# Reading a nanobody interface with a DUF2087 protein

The target is a DUF2087 domain-containing protein from Microbacterium sp. GCS4, possibly a single domain of it: MIRGEDNPIDLSRWIDADGRITQYPRRAAARAALLQTIGEGLLQPGEHLTEPEVNSRLERHTDDIPTLRRYLIVHGVLSRDADGSAYWRT

The starting binder is a nanobody: QVQLQESGGGLVQAGGSLRLSCATSTHISRRYSLAWFRQAPGKEREFVAVLYLFLGRTDYANSVKNRFTISRDNAKNTVYLQMNSLKPEDTAVYYCAALEGLRLTYDPDYYSNWGQGTQVTVSS

This is the structural model for those sequences.
């Protein structure tokens, strides 16, 4: 669901027209909003993916896949097994 | 300035299908969101479906989810709304709209370009 019905979620400072991240927000709240938006388009609820499968989908958004994947985990957008064998939407 | 023109509306029996088309005056860059809204008499304009080109992502209002599909034929500069399993409560004027910028919203007040609308009437 889109956030901020009074204000759009504006991604223009953080992504380009191809959906690639050009910079991460320094403020945690703005960064969380970007990451939630990406996560909602990345996996459907109930999907479980291996790390190579997650990495393949992340390629649309970045060349620095480990950074984006880590952010998605740290911000609680994705969850993973302790050994990293499966990822899913939190 | 992008101009939008809807077509494909009409009268259809409940349970039927229609496909609406929205022709754009020029190729739409990936910076745009392309959306359908609808307005029944005496009601506010309501969100139906959106295609965020810059993300390759679609969203739908809960009332139409699994019955309606938004899509785009880039070669024909046309956005479609396929409407299946139509109900009388789907009766409305349907509008195609565009929002430039990398912005996500269902609020019609932010959409800058609008078609003239096409009437859809679903009889019981």
């Amino acid at each position: 669901m889109i956030r901020g019905e009074d204000n759009p979620i504006d991604l223009s400072r953080w992504i380009d027209a191809d959906g690639r991240i050009t910079q991460y927000p320094r403020r945690a709240a703005a960064r969380a909003a970007l990451l939630q938006t990406i996560g909602e388009g990345l996996l459907q609820p109930g999907e479980h993916l291996t790390e190579p499968e997650v990495n393949s989908r992340l390629e649309r958004h970045t060349d620095d896949i480990p950074t984006l994947r880590r952010y998605l985990i740290v911000h609680g957008v994705l969850s993973r097994d302790a050994d990293g064998s499966a990822y899913w939407r939190t | 300035q992008v101009q939008l023109q809807e077509s494909g509306g009409g009268l259809v029996q409940a349970g039927g299908s229609l496909r609406l088309s929205c022709a754009t005056s020029t190729h739409i860059s990936r910076r745009y969101s392309l959306a359908w809204f609808r307005q029944a008499p005496g009601k506010e304009r309501e969100f139906v479906a959106v295609l965020y080109l810059f993300l390759g992502r679609t969203d739908y209002a809960n009332s139409v989810k699994n019955r309606f599909t938004i899509s785009r034929d880039n070669a024909k500069n046309t956005v479609y709304l396929q409407m299946n399993s139509l109900k009388p409560e789907d009766t409305a004027v349907y509008y195609c709209a565009a929002l430039e910028g990398l912005r996500l919203t269902y609020d019609p007040d932010y959409y800058s370009n609008w078609g003239q609308g096409t009437q859809v009437t679903v009889s019981s």

The site combines the target's N-terminal stretch, through G19, with helical positions including T37, E40 and R60. The nanobody's CDR3 pairs backbones with target I9 and L11, CDR2 reaches G19 and the helices, and CDR1 meets A17 and D18. Numbering is sequential along each chain, not by an antibody scheme.

All structures here are models, and every verdict comes from computation, not from a measured affinity. Each variant mutates the current lead, initially the starting nanobody, and is compared with it.

## CDR2 beside the helices

What happens when G56D gives a CDR2 glycine an acidic side chain?

Prediction: The calculation favors it, and it becomes the current lead. G56 only grazes target R60, and D56 makes no consistent contact in this model. Binder L104 does gain packing on target I9 and T37, so the benefit may be indirect, perhaps through the loop's shape.

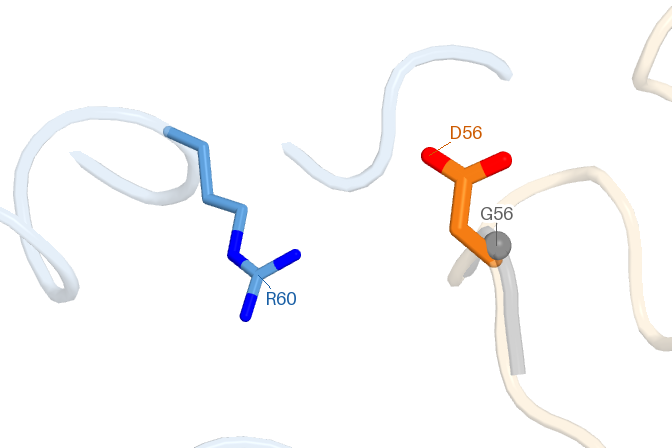
G56D near target R60, with the old side chain gray, the new one orange and target residues blue. Here and below, any dashes link polar atoms that lie close in one sampled model; the discussion ignores those that don't recur across predictions.

How does an aromatic ring fare next door, with R57Y?

Prediction: It is disfavored, so arginine stays. Tyrosine replaces the salt bridge to target E40 with a hydrogen bond and packs on T37 and E40. Elsewhere, binder D107 comes close to the similarly charged target D6. The lost charge pair or that repulsion could contribute.

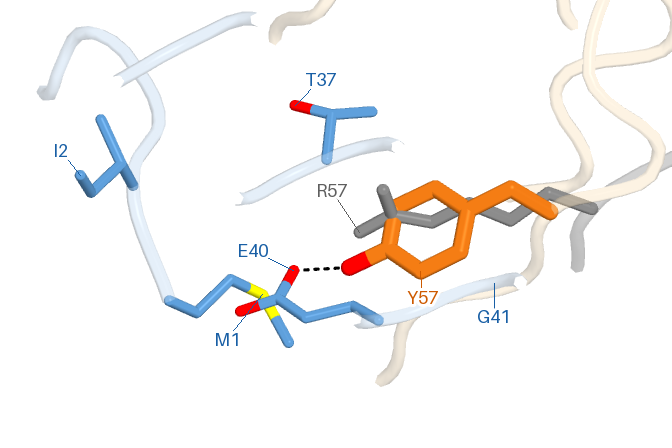
R57Y with target M1, I2, T37, E40 and G41.

## CDR3 at the N-terminus

Does it matter if Y106T shrinks a CDR3 side chain?

Prediction: The calculation is indifferent, and the lead is unchanged. Y106 packs on target I2, while threonine finds no lasting partner. That packing seems to contribute little in this design.

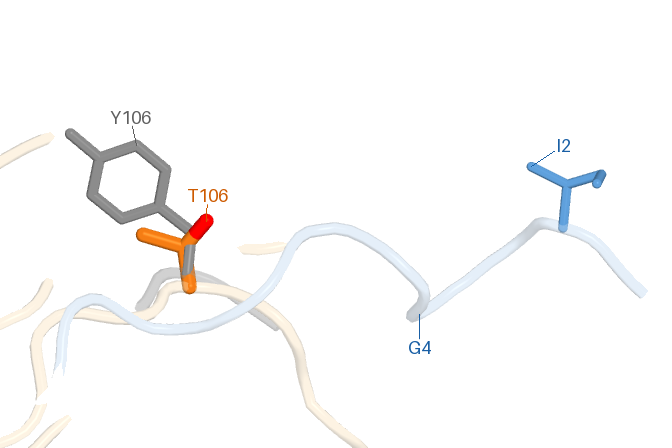
Y106T with target I2 and G4.

What about a larger ring, Y106W?

Prediction: It comes out about level and is not kept. Tryptophan trades target I2 for packing on G4 and E5 and a backbone hydrogen bond with G4. Binder R103 also gains a salt bridge with target D10. Extra contacts need not add up to a better design.

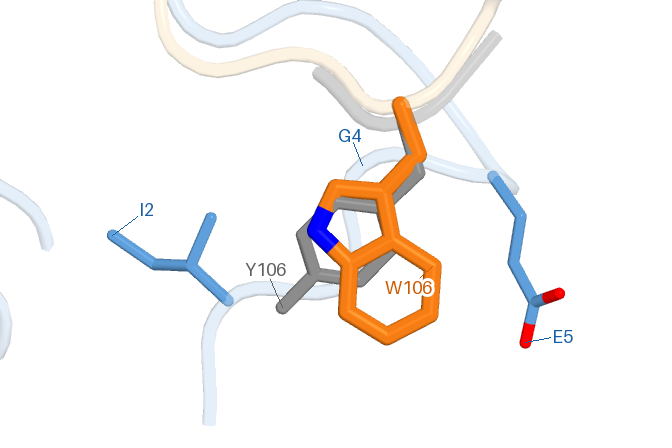
Y106W with target I2, G4 and E5.

## Between the helices and the N-terminus

How does a neutral amide do in CDR2, with R57Q?

Prediction: This variant is favored and takes over as the current lead. Glutamine gives up the salt bridge to target E40, instead hydrogen-bonding to the T37 backbone and packing on G41. Binder F54 loses its packing on target I15. The salt bridge is evidently dispensable, and a slim polar side chain may fit this helix better than arginine or tyrosine.

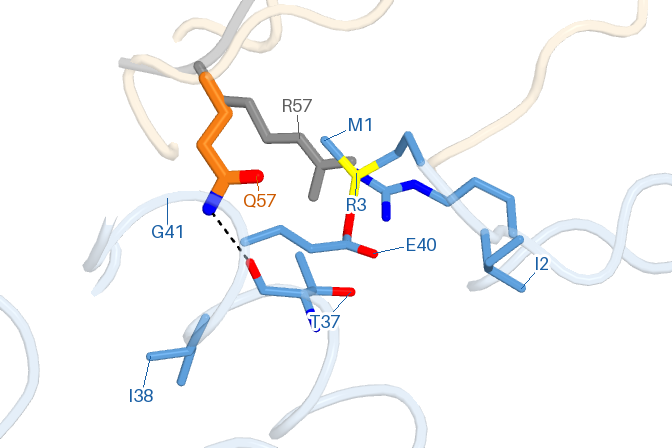
R57Q with target M1, I2, R3, T37, I38, E40 and G41.

With Q57 in place, what does Y106T do?

Prediction: Now the calculation disfavors it, and tyrosine remains. In this lead Y106 packs on target R3 and E5, whereas threonine only brushes R3 and G4. The ring seems to matter more in this arrangement, so a mutation's effect can depend on its background.

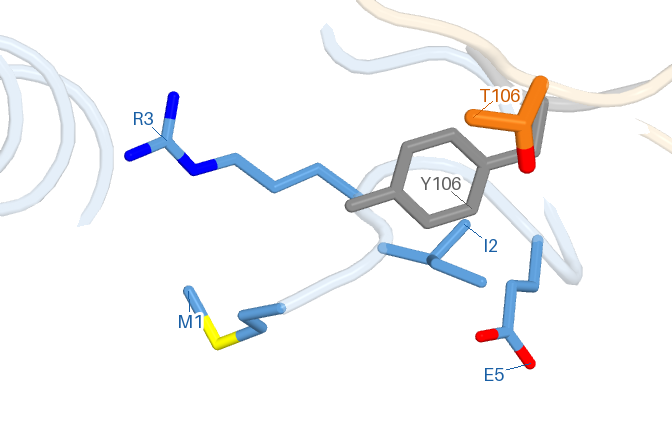
Y106T with target M1, I2, R3 and E5.

## Across CDR2

What follows from adding two acids to CDR2, Y52E+L55D?

Prediction: The pair is strongly disfavored and dropped. In the lead, Y52 packs on target R3, while L55 packs on target I15 and hydrogen-bonds through its backbone to R60. The variant has no reliable pose, so new contacts cannot be read. Nearby arginines do not guarantee that acids will fit, though neither mutation can be blamed alone.

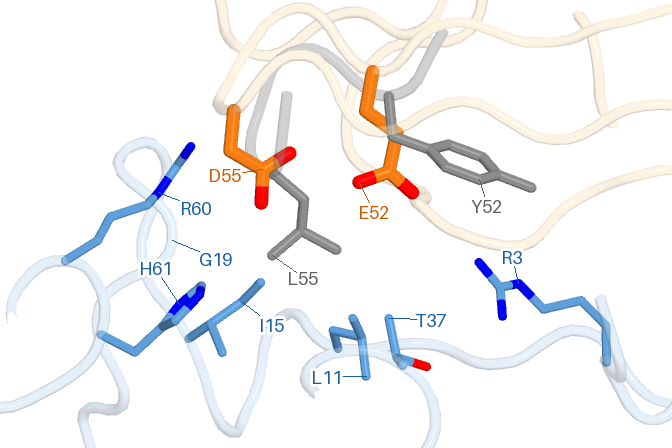
Y52E+L55D laid onto the lead's pose, with target R3, L11, I15, G19, T37, R60 and H61.

And replacing a CDR2 acid with a ring, D59F?

Prediction: The calculation disfavors it heavily, and aspartate stays. D59 packs on target M1, but with phenylalanine the complex cannot be placed confidently. That one contact hardly explains so large an effect, although a small acid may suit the nearby target R3 better than a bulky ring.

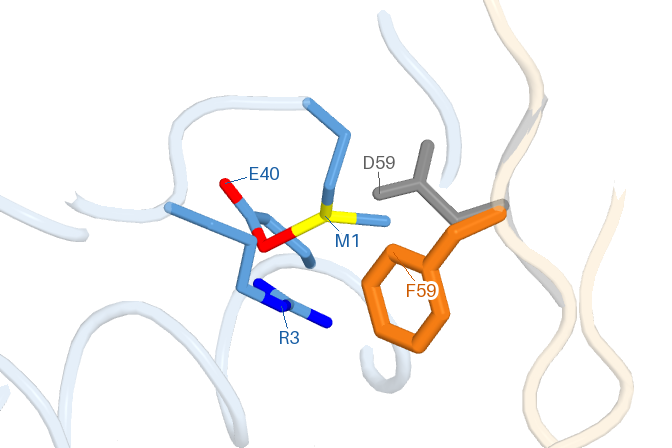
D59F laid onto the lead's pose, with target M1, R3 and E40.

What does Y52L, a smaller hydrophobic residue, do on its own?

Prediction: It is disfavored by a wide margin and set aside. Leucine loses tyrosine's packing on target R3, and binder L104 loses target L11 and T37. New packing of binder F54 on target I15 and binder L102 on target A17 does not compensate. The ring may both offer arginine a flat face and support the neighboring CDR3.

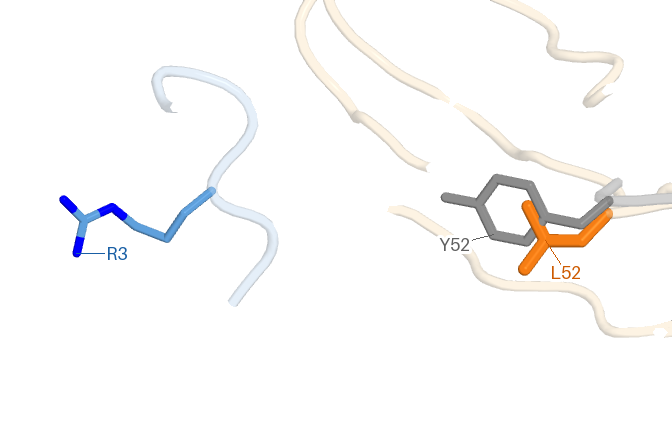
Y52L with target R3.

How does D56F, another exchange of acid for ring, compare?

Prediction: The lead stands, as this variant is strongly disfavored. In the current lead, D56 packs on target R60 and forms a salt bridge with it, while phenylalanine holds no stable contact. Binder R30 also loses packing on target A17, which binder L102 picks up, and binder L104 loses target T37. Aspartate's advantage over both glycine and phenylalanine is consistent with charge pairing here.

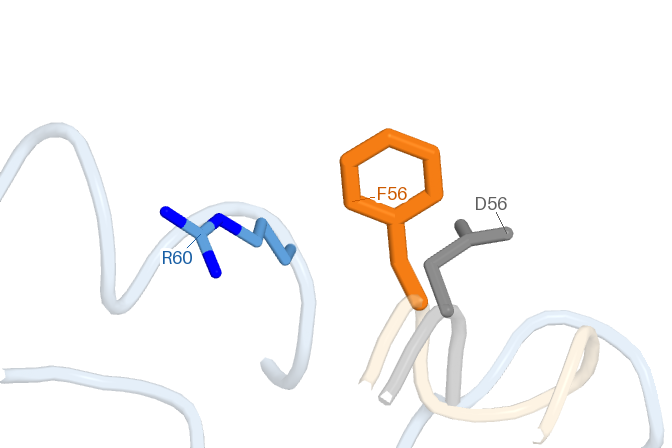
D56F with target R60.

What if L55N makes the adjacent position polar at similar size?

Prediction: The calculation comes down heavily against it, so leucine is retained. L55 supplies packing on target I15 and a backbone hydrogen bond to R60, and the asparagine variant yields no dependable pose. Asparagine could in principle make the same backbone bond, which points to the nonpolar side chain as the important feature.

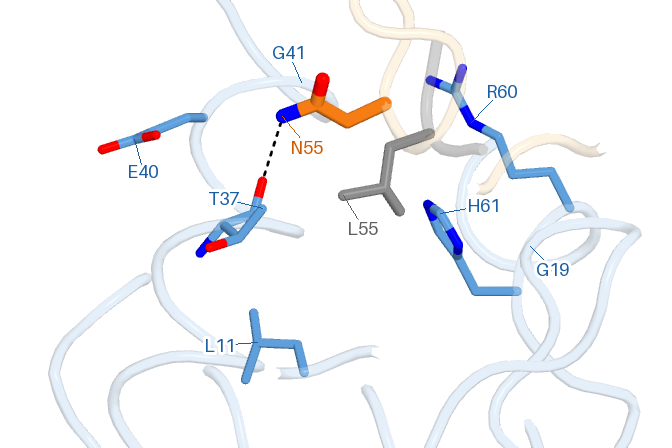
L55N with target L11, G19, T37, E40, G41, R60 and H61.

## Along the target's L11 to A17 loop

What does L102F, an aromatic residue in CDR3, bring?

Prediction: It is strongly disfavored and not adopted. Both residues pair backbones with target L11 and pack on L11, S12 and D16, but phenylalanine contacts A17 in place of I15. Binder F54 gains target I15, and binder R103 swaps packing on target D10 for a salt bridge. The ring may be the wrong shape to sit against I15.

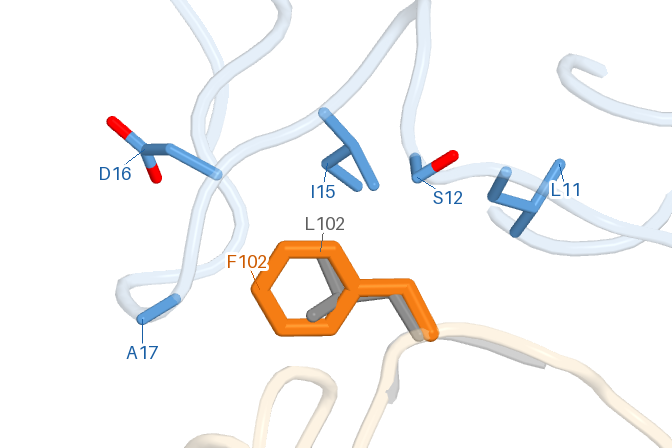
L102F with target L11, S12, I15, D16 and A17.

And leucine's isomer, with L102I?

Prediction: It is neither favored nor disfavored, and leucine carries on. Isoleucine preserves the packing on target L11, S12, I15 and D16 and the backbone bond to L11, adding another to S12. Together with the phenylalanine result, this suggests a preference for a medium aliphatic side chain.

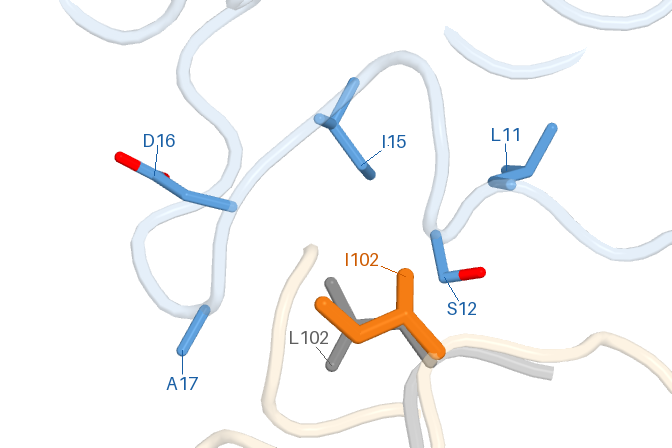
L102I with target L11, S12, I15, D16 and A17.

How does CDR1 respond to R31V?

Prediction: The variant is disfavored, leaving the lead as it is. Arginine and valine both scarcely reach target A17, and the variant even adds packing of binder F54 on target I15 and binder Q57 on target T37. The contacts do not explain this outcome.

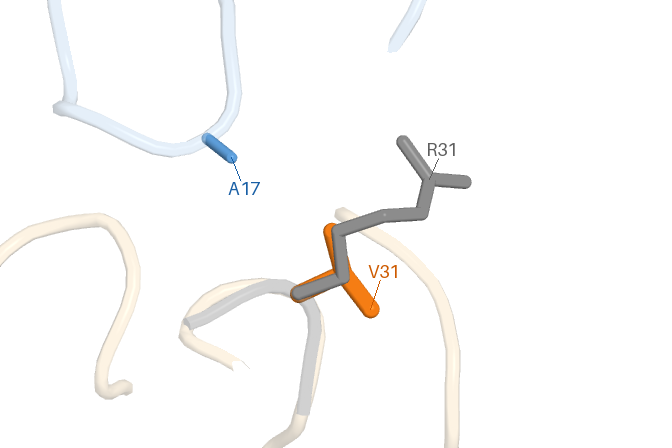
R31V with target A17.

## CDR2 facing R60

What happens when L55E+D56S moves the acid one position along?

Prediction: It is sharply disfavored and discarded. The mutations remove the leucine that packs on target I15 and the aspartate that pairs with target R60, and no trustworthy pose emerges. Their effects cannot be separated, but every polar replacement tried for L55 belongs to a strongly disfavored variant.

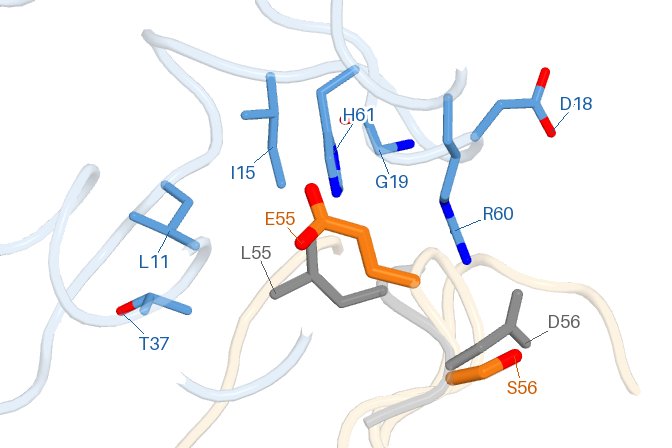
L55E+D56S laid onto the lead's pose, with target L11, I15, D18, G19, T37, R60 and H61.

## CDR3 from R3 to P8 of the target

Does removing a hydroxyl with Y106F make a difference?

Prediction: The calculation finds little to choose between them, and tyrosine is kept. Phenylalanine still packs on target R3, though no longer on E5. Since threonine is disfavored in this same lead, the ring appears more useful than the hydroxyl.

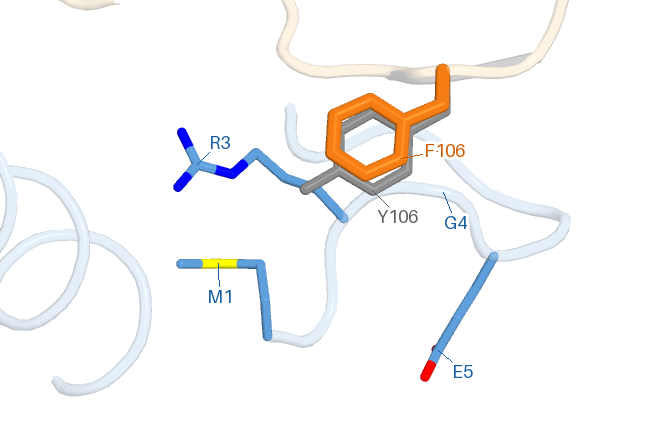
Y106F with target M1, R3, G4 and E5.

What about changing both flanking residues, T105S+D107N?

Prediction: The pair is favored and becomes the current lead. Serine packs on target P8 as threonine does. D107 has no regular partner, but N107 packs on target G4 and hydrogen-bonds to its backbone, while binder Y110 gains packing and a hydrogen bond with target N7. A neutral amide may suit this acidic stretch better than aspartate, though neither mutation is tested alone.

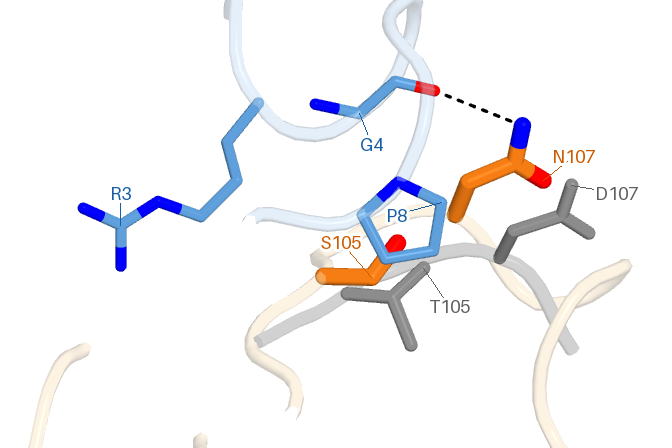
T105S+D107N with target R3, G4 and P8.

## What the target asks of a binder

The best design overall carries G56D+R57Q+T105S+D107N. The calculation favors it strongly over the start and models its interface with confidence.

Its sequence is: QVQLQESGGGLVQAGGSLRLSCATSTHISRRYSLAWFRQAPGKEREFVAVLYLFLDQTDYANSVKNRFTISRDNAKNTVYLQMNSLKPEDTAVYYCAALEGLRLSYNPDYYSNWGQGTQVTVSS

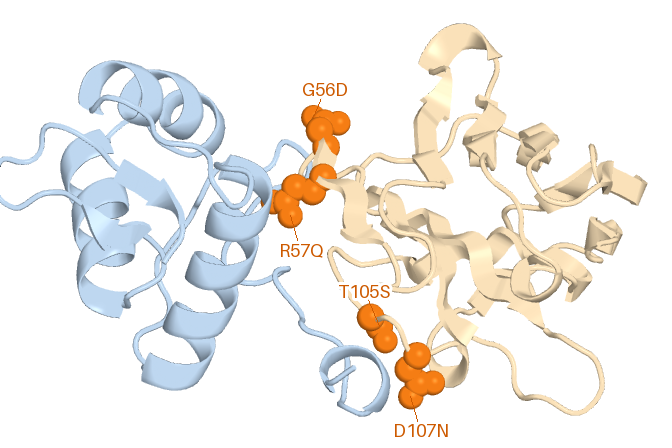
The whole final complex, with the target pale blue, the binder pale orange and side chains that differ from the start as orange spheres.

In CDR3, the predictions favor designs in which binder positions 102 and 104 pair backbones with target L11 and I9. Position 102 suits leucine or isoleucine against target I15, and position 106 suits an aromatic ring against target R3. S105 and N107 are favored together, beside target P8 and G4.

In CDR2, they favor tyrosine at 52, nonpolar leucine at 55 against target I15, aspartate at 56 opposite target R60, and glutamine at 57 along target T37 and G41. They also favor keeping D59, which forms a salt bridge with target R3 in the final model, and R31 in CDR1, for unclear reasons. Binder R30, F54 and L104 contact the target from start to finish but are never mutated, so their preferences remain untested.

The predictions argue against phenylalanine at binder positions 56, 59 and 102, tyrosine at 57, polar residues at 55, and losing the ring at 52 or, once Q57 is present, at 106.